# Side-chain swaps in a minibinder against a Nocardioides GGDEF domain-containing protein

The target was a GGDEF domain-containing protein from Nocardioides.

Target sequence: MRLDPAPHDTAPSPLYDAVTGLPNRDLFLDRLTMALHGGERTGDATAVVLVRVDSADIALDGPPVADIEPVLQGIAERLLGAVRSFDSVGRLDTRTFAILFQGRMDEEMLRILARRVLFELSPPVQLRLRQYFIMARLGGTTAEPGFDNPEALMERAADALLEAERPESELFVFHDIDNAAVPHPS

Starting binder sequence: PTASEFIRYMKALLKIVGPENPEEILEQYQNSLKQLAKTDHVKDEKDKKFIKEILKMIEELIKAL

All structures and binding outcomes described here were predicted by computation, and none was measured.

## D47->T

Binder residue D47, in helix 3, had no lasting contact with the target. The D47->T design's predicted affinity seemed about the same as that of the parent, meaning the best design so far, here the starting sequence. T47 rested against target A59, and binder L33 and F50 reached target I58, while binder I25 left target F119. These changes may have been minor or may have cancelled out. The swap was not kept.

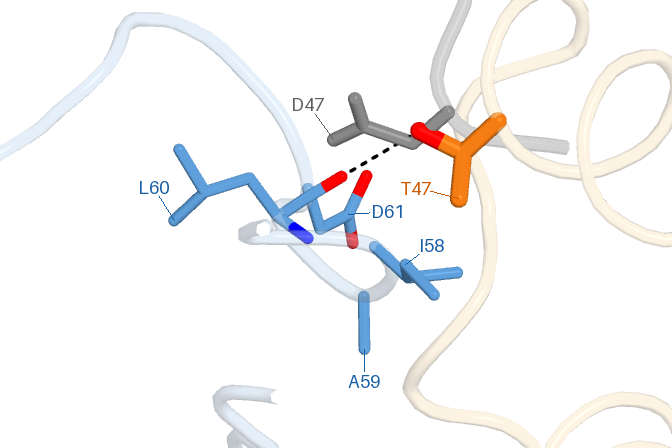
D47->T beside target I58, A59, L60 and D61, with the old side chain in gray, the new one in orange and target residues in blue. Throughout, dashed lines are the polar contacts of just the one model drawn; the text counts only contacts that most of the models share.

## L33->P

L33, in binder helix 2, lay against target F133. Modeling suggested that, upon L33->P, the binder lost affinity. P33 made no stable contact and the binder shifted, bringing its F50 to target F119 and S122 and its M57 to target F133. Proline lacks the backbone NH that a helix needs, so distortion of helix 2 probably added to the loss of the leucine. The parent stayed.

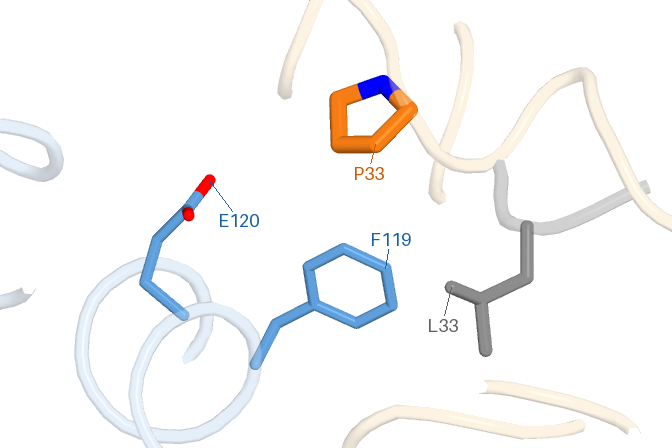
L33->P with target F119 and E120, the old binder overlaid on the new pose.

## I16->F/Y29->V

In binder helix 1, I16 touched target L118 and hydrogen-bonded through its backbone to target R115. In helix 2, Y29 touched target S122 and F133 and hydrogen-bonded to the S122 backbone. Against the parent, the I16->F/Y29->V design roughly tied on predicted affinity.

In a shifted pose, F16 spread across target A114, R115, L118 and F172, while V29 had no regular partner. A gain at one site could have masked a loss at the other, or both swaps could have been neutral. Neither was carried forward.

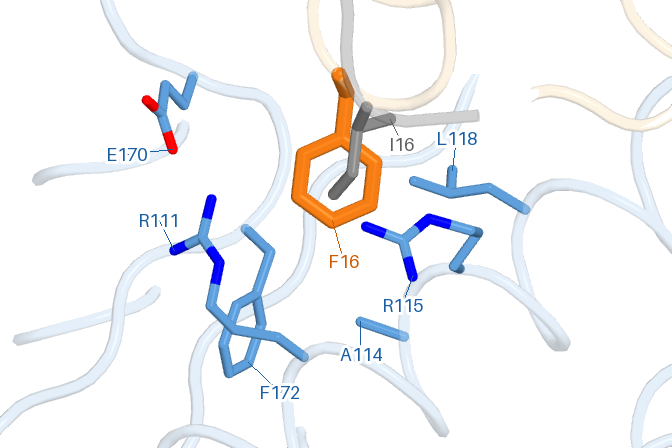
I16->F among target R111, A114, R115, L118, E170 and F172.

## Y29->L

This swap changed only binder Y29, removing the ring that met target S122 and F133 along with its hydroxyl. Computed affinity appeared about level with the parent's. L29 only grazed target S122. Binder N21 and P22 picked up target F119, while binder L13 and L33 lost target L118 and F133, respectively. The tyrosine's hydrogen bond therefore looked dispensable, although the parent was retained.

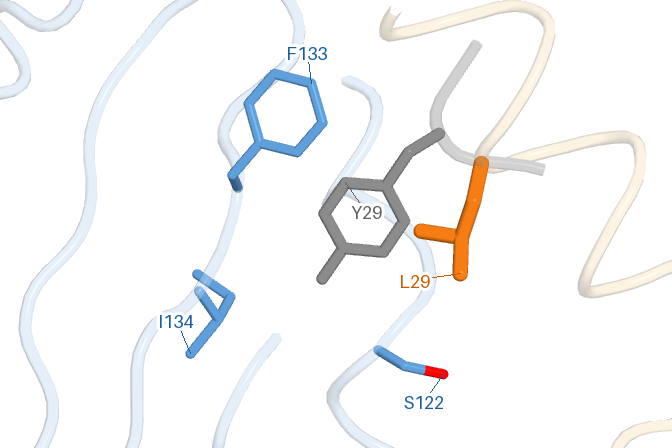
Y29->L near target S122, F133 and I134.

## F6->S

F6, early in binder helix 1, sat against target F133 and M135. With F6->S, modeling indicated a loss of affinity. S6 held neither partner, and a new contact between binder H41 and target R130 did not make up the difference. Serine was probably too short and polar to cover this hydrophobic patch, and the swap was dropped.

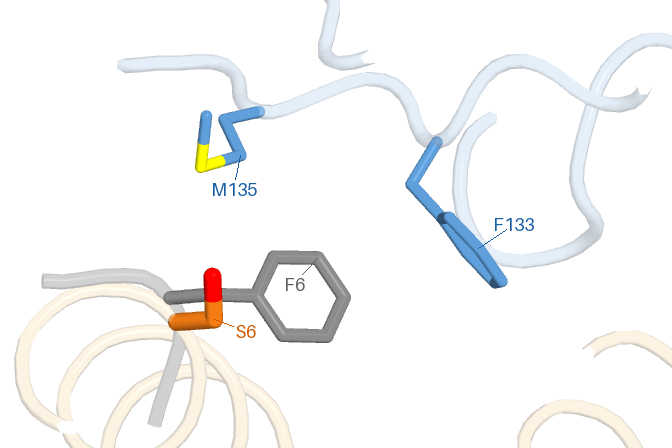
F6->S with target F133 and M135.

## D47->H

Histidine replaced binder D47, which had no steady partner on the target. The design came out about even with the parent on predicted affinity and was set aside. H47 reached target L60 and D61, and binder F6 and F50 met target I58. As with threonine, touching this target loop from position 47 seemed to be worth little.

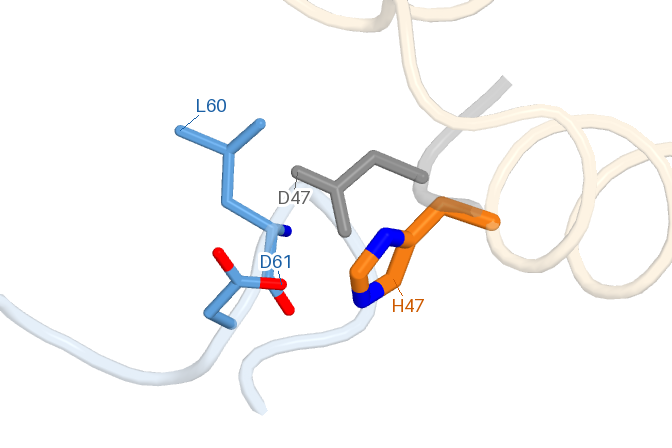
D47->H next to target L60 and D61.

## Y9->L

Y9, in binder helix 1, nestled against target M135, A136 and L171 and hydrogen-bonded to the A136 backbone. The Y9->L design's predicted affinity was far lower than the parent's, and it was rejected. The binder could not be placed reliably, so no new contacts could be read. Leucine lacks both the reach of the ring and the hydroxyl, which suggested that tyrosine anchored the binder to this target strand. The swap did not show which feature mattered more.

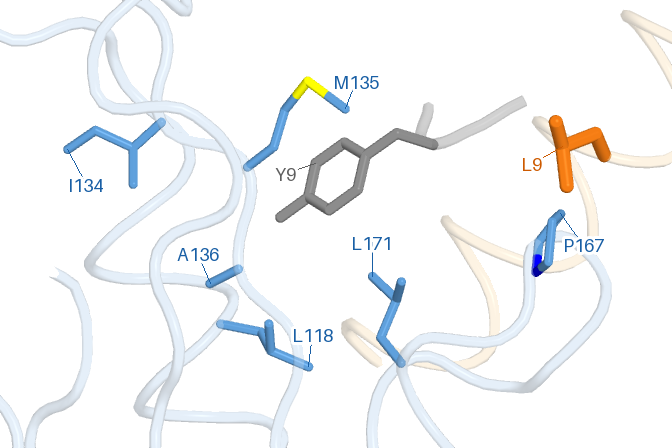
Y9->L superimposed on the parent's pose, with target L118, I134, M135, A136, P167 and L171.

## Y29->A/D47->N

These swaps cut back binder Y29, the partner of target S122 and F133, and neutralized the unengaged binder D47. Modeling suggested that the binder roughly retained its affinity. A29 still touched target F133, N47 hydrogen-bonded to the backbone of target A59, and binder S32 bonded to target Q131. Together with the earlier designs, this suggested that positions 29 and 47 were both tolerant. The parent was unchanged.

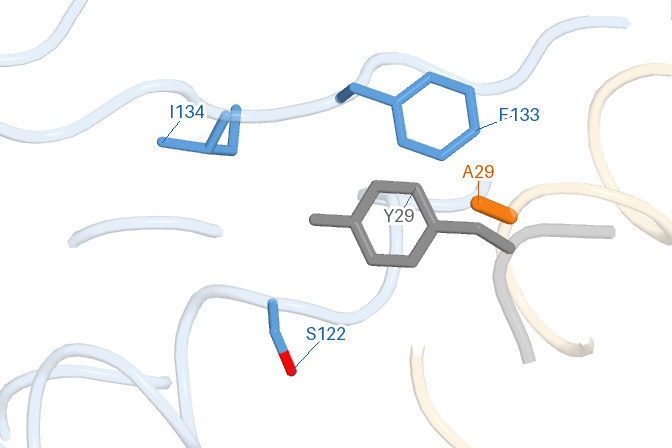
Y29->A alongside target S122, F133 and I134.

## E20->F

E20, at the end of binder helix 1, made no persistent target contact. Against the parent, the E20->F design won on predicted affinity and became the new parent.

F20 lay against target F119, and the pose moved. Binder N21 also reached F119, binder I25 moved from there to target P123, and binder L36 met target L60. Binder I16 gave up its hydrogen bond to target R115, and binder L33 left target F133. An aromatic ring likely covered F119 better than a charged glutamate could, though the repositioning may have contributed too.

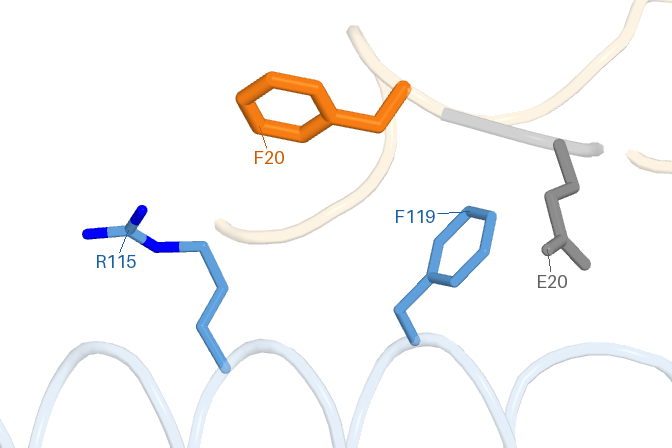
E20->F with target R115 and F119, the old binder overlaid on the new pose.

## M10->I

M10, in binder helix 1, had no consistent contact with the target in this parent. The M10->I design's modelled affinity appeared lower, so methionine stayed. I10 made no contact either, but binder L13, N21 and H41 lost their packing with target S122, F119 and L60, respectively. Contacts at position 10 did not explain the result. Possibly the beta-branched side chain disturbed the helix or its fit within the binder.

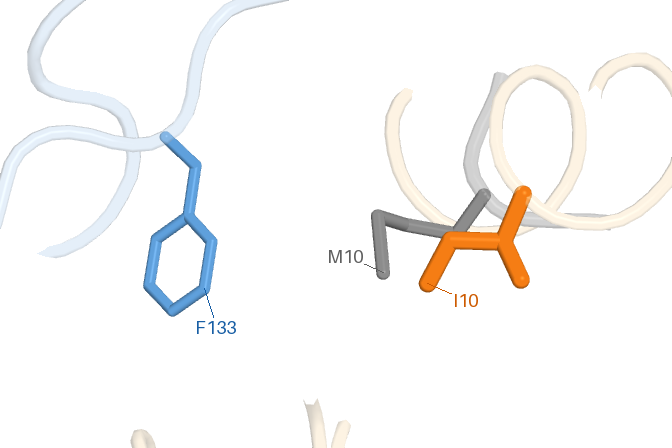
M10->I shown with target F133.

## H41->M

H41, in the loop after binder helix 2, touched target L60 and hydrogen-bonded to the backbone of target A59. Upon H41->M, the binder was predicted to keep about the same affinity. M41 leaned on both residues without the hydrogen bond, so nonpolar contact may have served equally well. The swap was not adopted.

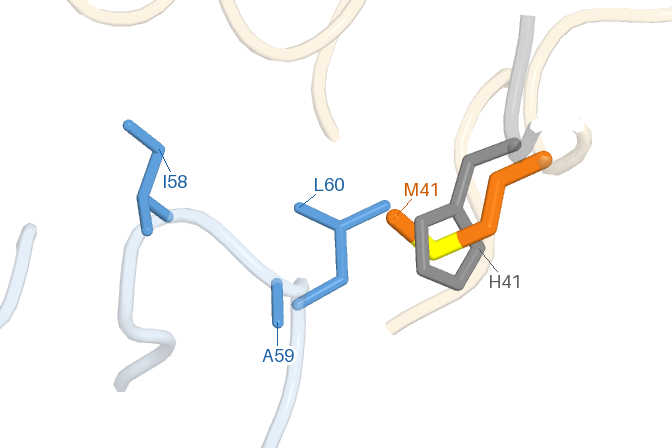
H41->M beside target I58, A59 and L60.

## Q35->V

Q35, in binder helix 2, rested on target I58. The Q35->V design essentially tied with the parent on computed affinity. V35 met the same residue and no other contacts changed, so greater hydrophobicity here apparently added little. Glutamine remained.

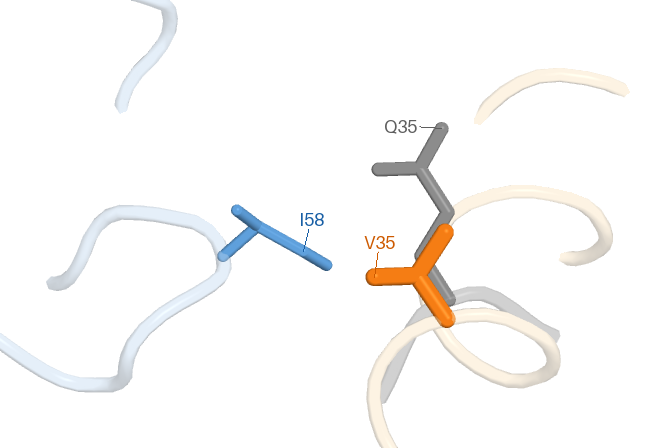
Q35->V next to target I58.

## F6->L

In the current parent, binder F6 touched target L60 and F133. The F6->L design's predicted affinity was far higher, and it became the parent, with F20 retained.

L6 lay against target L60 and M135. Binder L36 gained target I58, while binder I16 lost target L118. Given the earlier loss with serine, position 6 seemed to need a hydrophobic side chain, and leucine probably fitted this pose better than a wide, rigid ring.

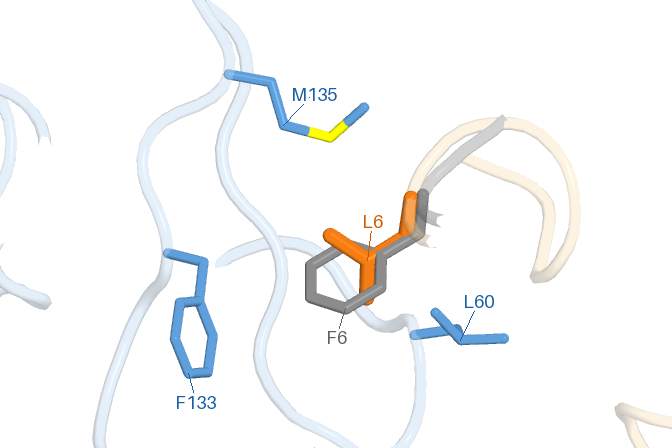
F6->L among target L60, F133 and M135.

## I25->L/L36->F

Both positions lay in binder helix 2, where I25 touched target P123 and L36 touched target I58 and L60. Against the parent, the I25->L/L36->F design lost heavily on predicted affinity and was discarded.

The new side chains kept the same partners. Despite some added packing elsewhere, the hydrogen bonds from binder N21 to target S122 and from binder Q28 to target Q131 disappeared, as did a contact that binder M10 had by then formed with target F133. The bulkier F36 may have nudged the helix out of place, but neither swap was tested alone.

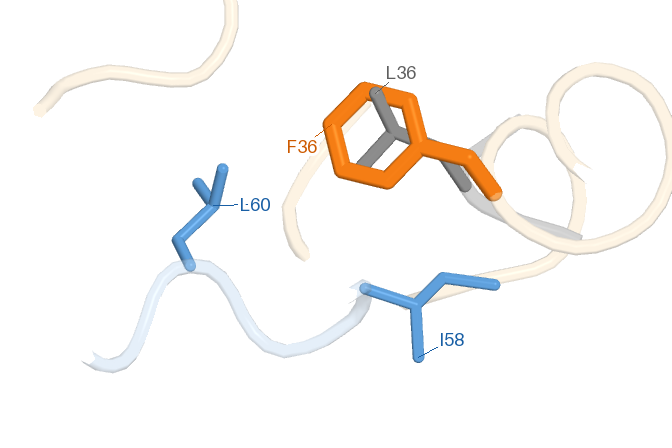
L36->F with target I58 and L60.

## S32->A/F50->M

S32, in binder helix 2, touched target F133 and hydrogen-bonded to target Q131. F50, in binder helix 3, no longer had a stable target contact. Modeling suggested that, upon S32->A/F50->M, the binder gained affinity, and both swaps were kept.

A32 stayed against target F133 without the hydrogen bond, and M50 did not engage the target. Binder P1 and L6 gained target D54 and A56, respectively. Alanine may have steadied the helix and suited the aromatic neighbor, or methionine may have eased the binder's internal packing. Their contributions could not be separated.

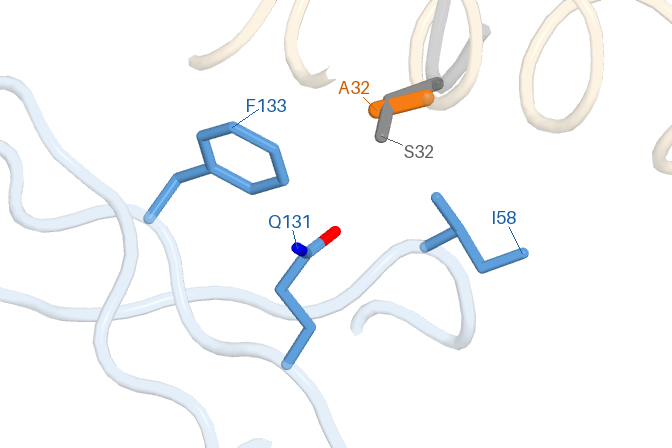
S32->A near target I58, Q131 and F133.

## F6->L/E20->F/S32->A/F50->M

The best design overall carried these four swaps. Its predicted affinity was far above that of the starting binder, and its interface was modelled with confidence.

Final binder sequence: PTASELIRYMKALLKIVGPFNPEEILEQYQNALKQLAKTDHVKDEKDKKMIKEILKMIEELIKAL

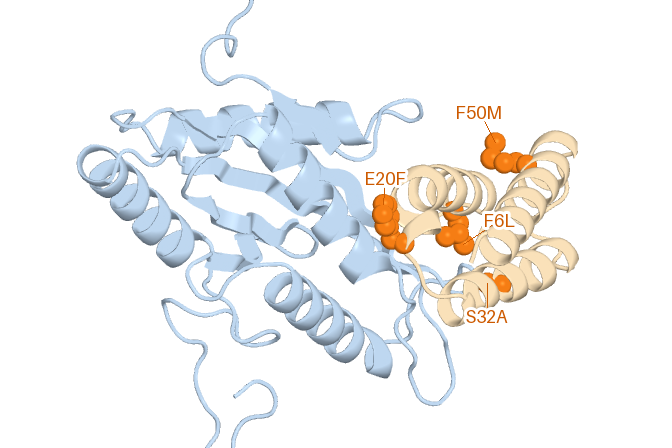
The whole final complex, with the target in pale blue, the binder in pale orange and the side chains that differ from the start as orange spheres.

The predictions favored a largely hydrophobic face on binder helix 1. Its key residues were tyrosine at 9, bonded to the backbone of target A136 beside M135 and L171, leucine at 6 against target A56, L60 and M135, and phenylalanine at 20 on target F119. Binder L13 and V17 covered target L118 between them, but were never varied.

Helix 2 covered target P123, P124 and F133, with alanine favored at 32 when paired with methionine at 50. The best design also held hydrogen bonds from its N21 and Q28 to target S122 and Q131, though their value was not isolated. Binder positions 29, 35, 41 and 47 tolerated the swaps tried without predicted benefit. The predictions argued against leucine at 9, serine at 6, isoleucine at 10, proline at 33 and the I25->L/L36->F pair.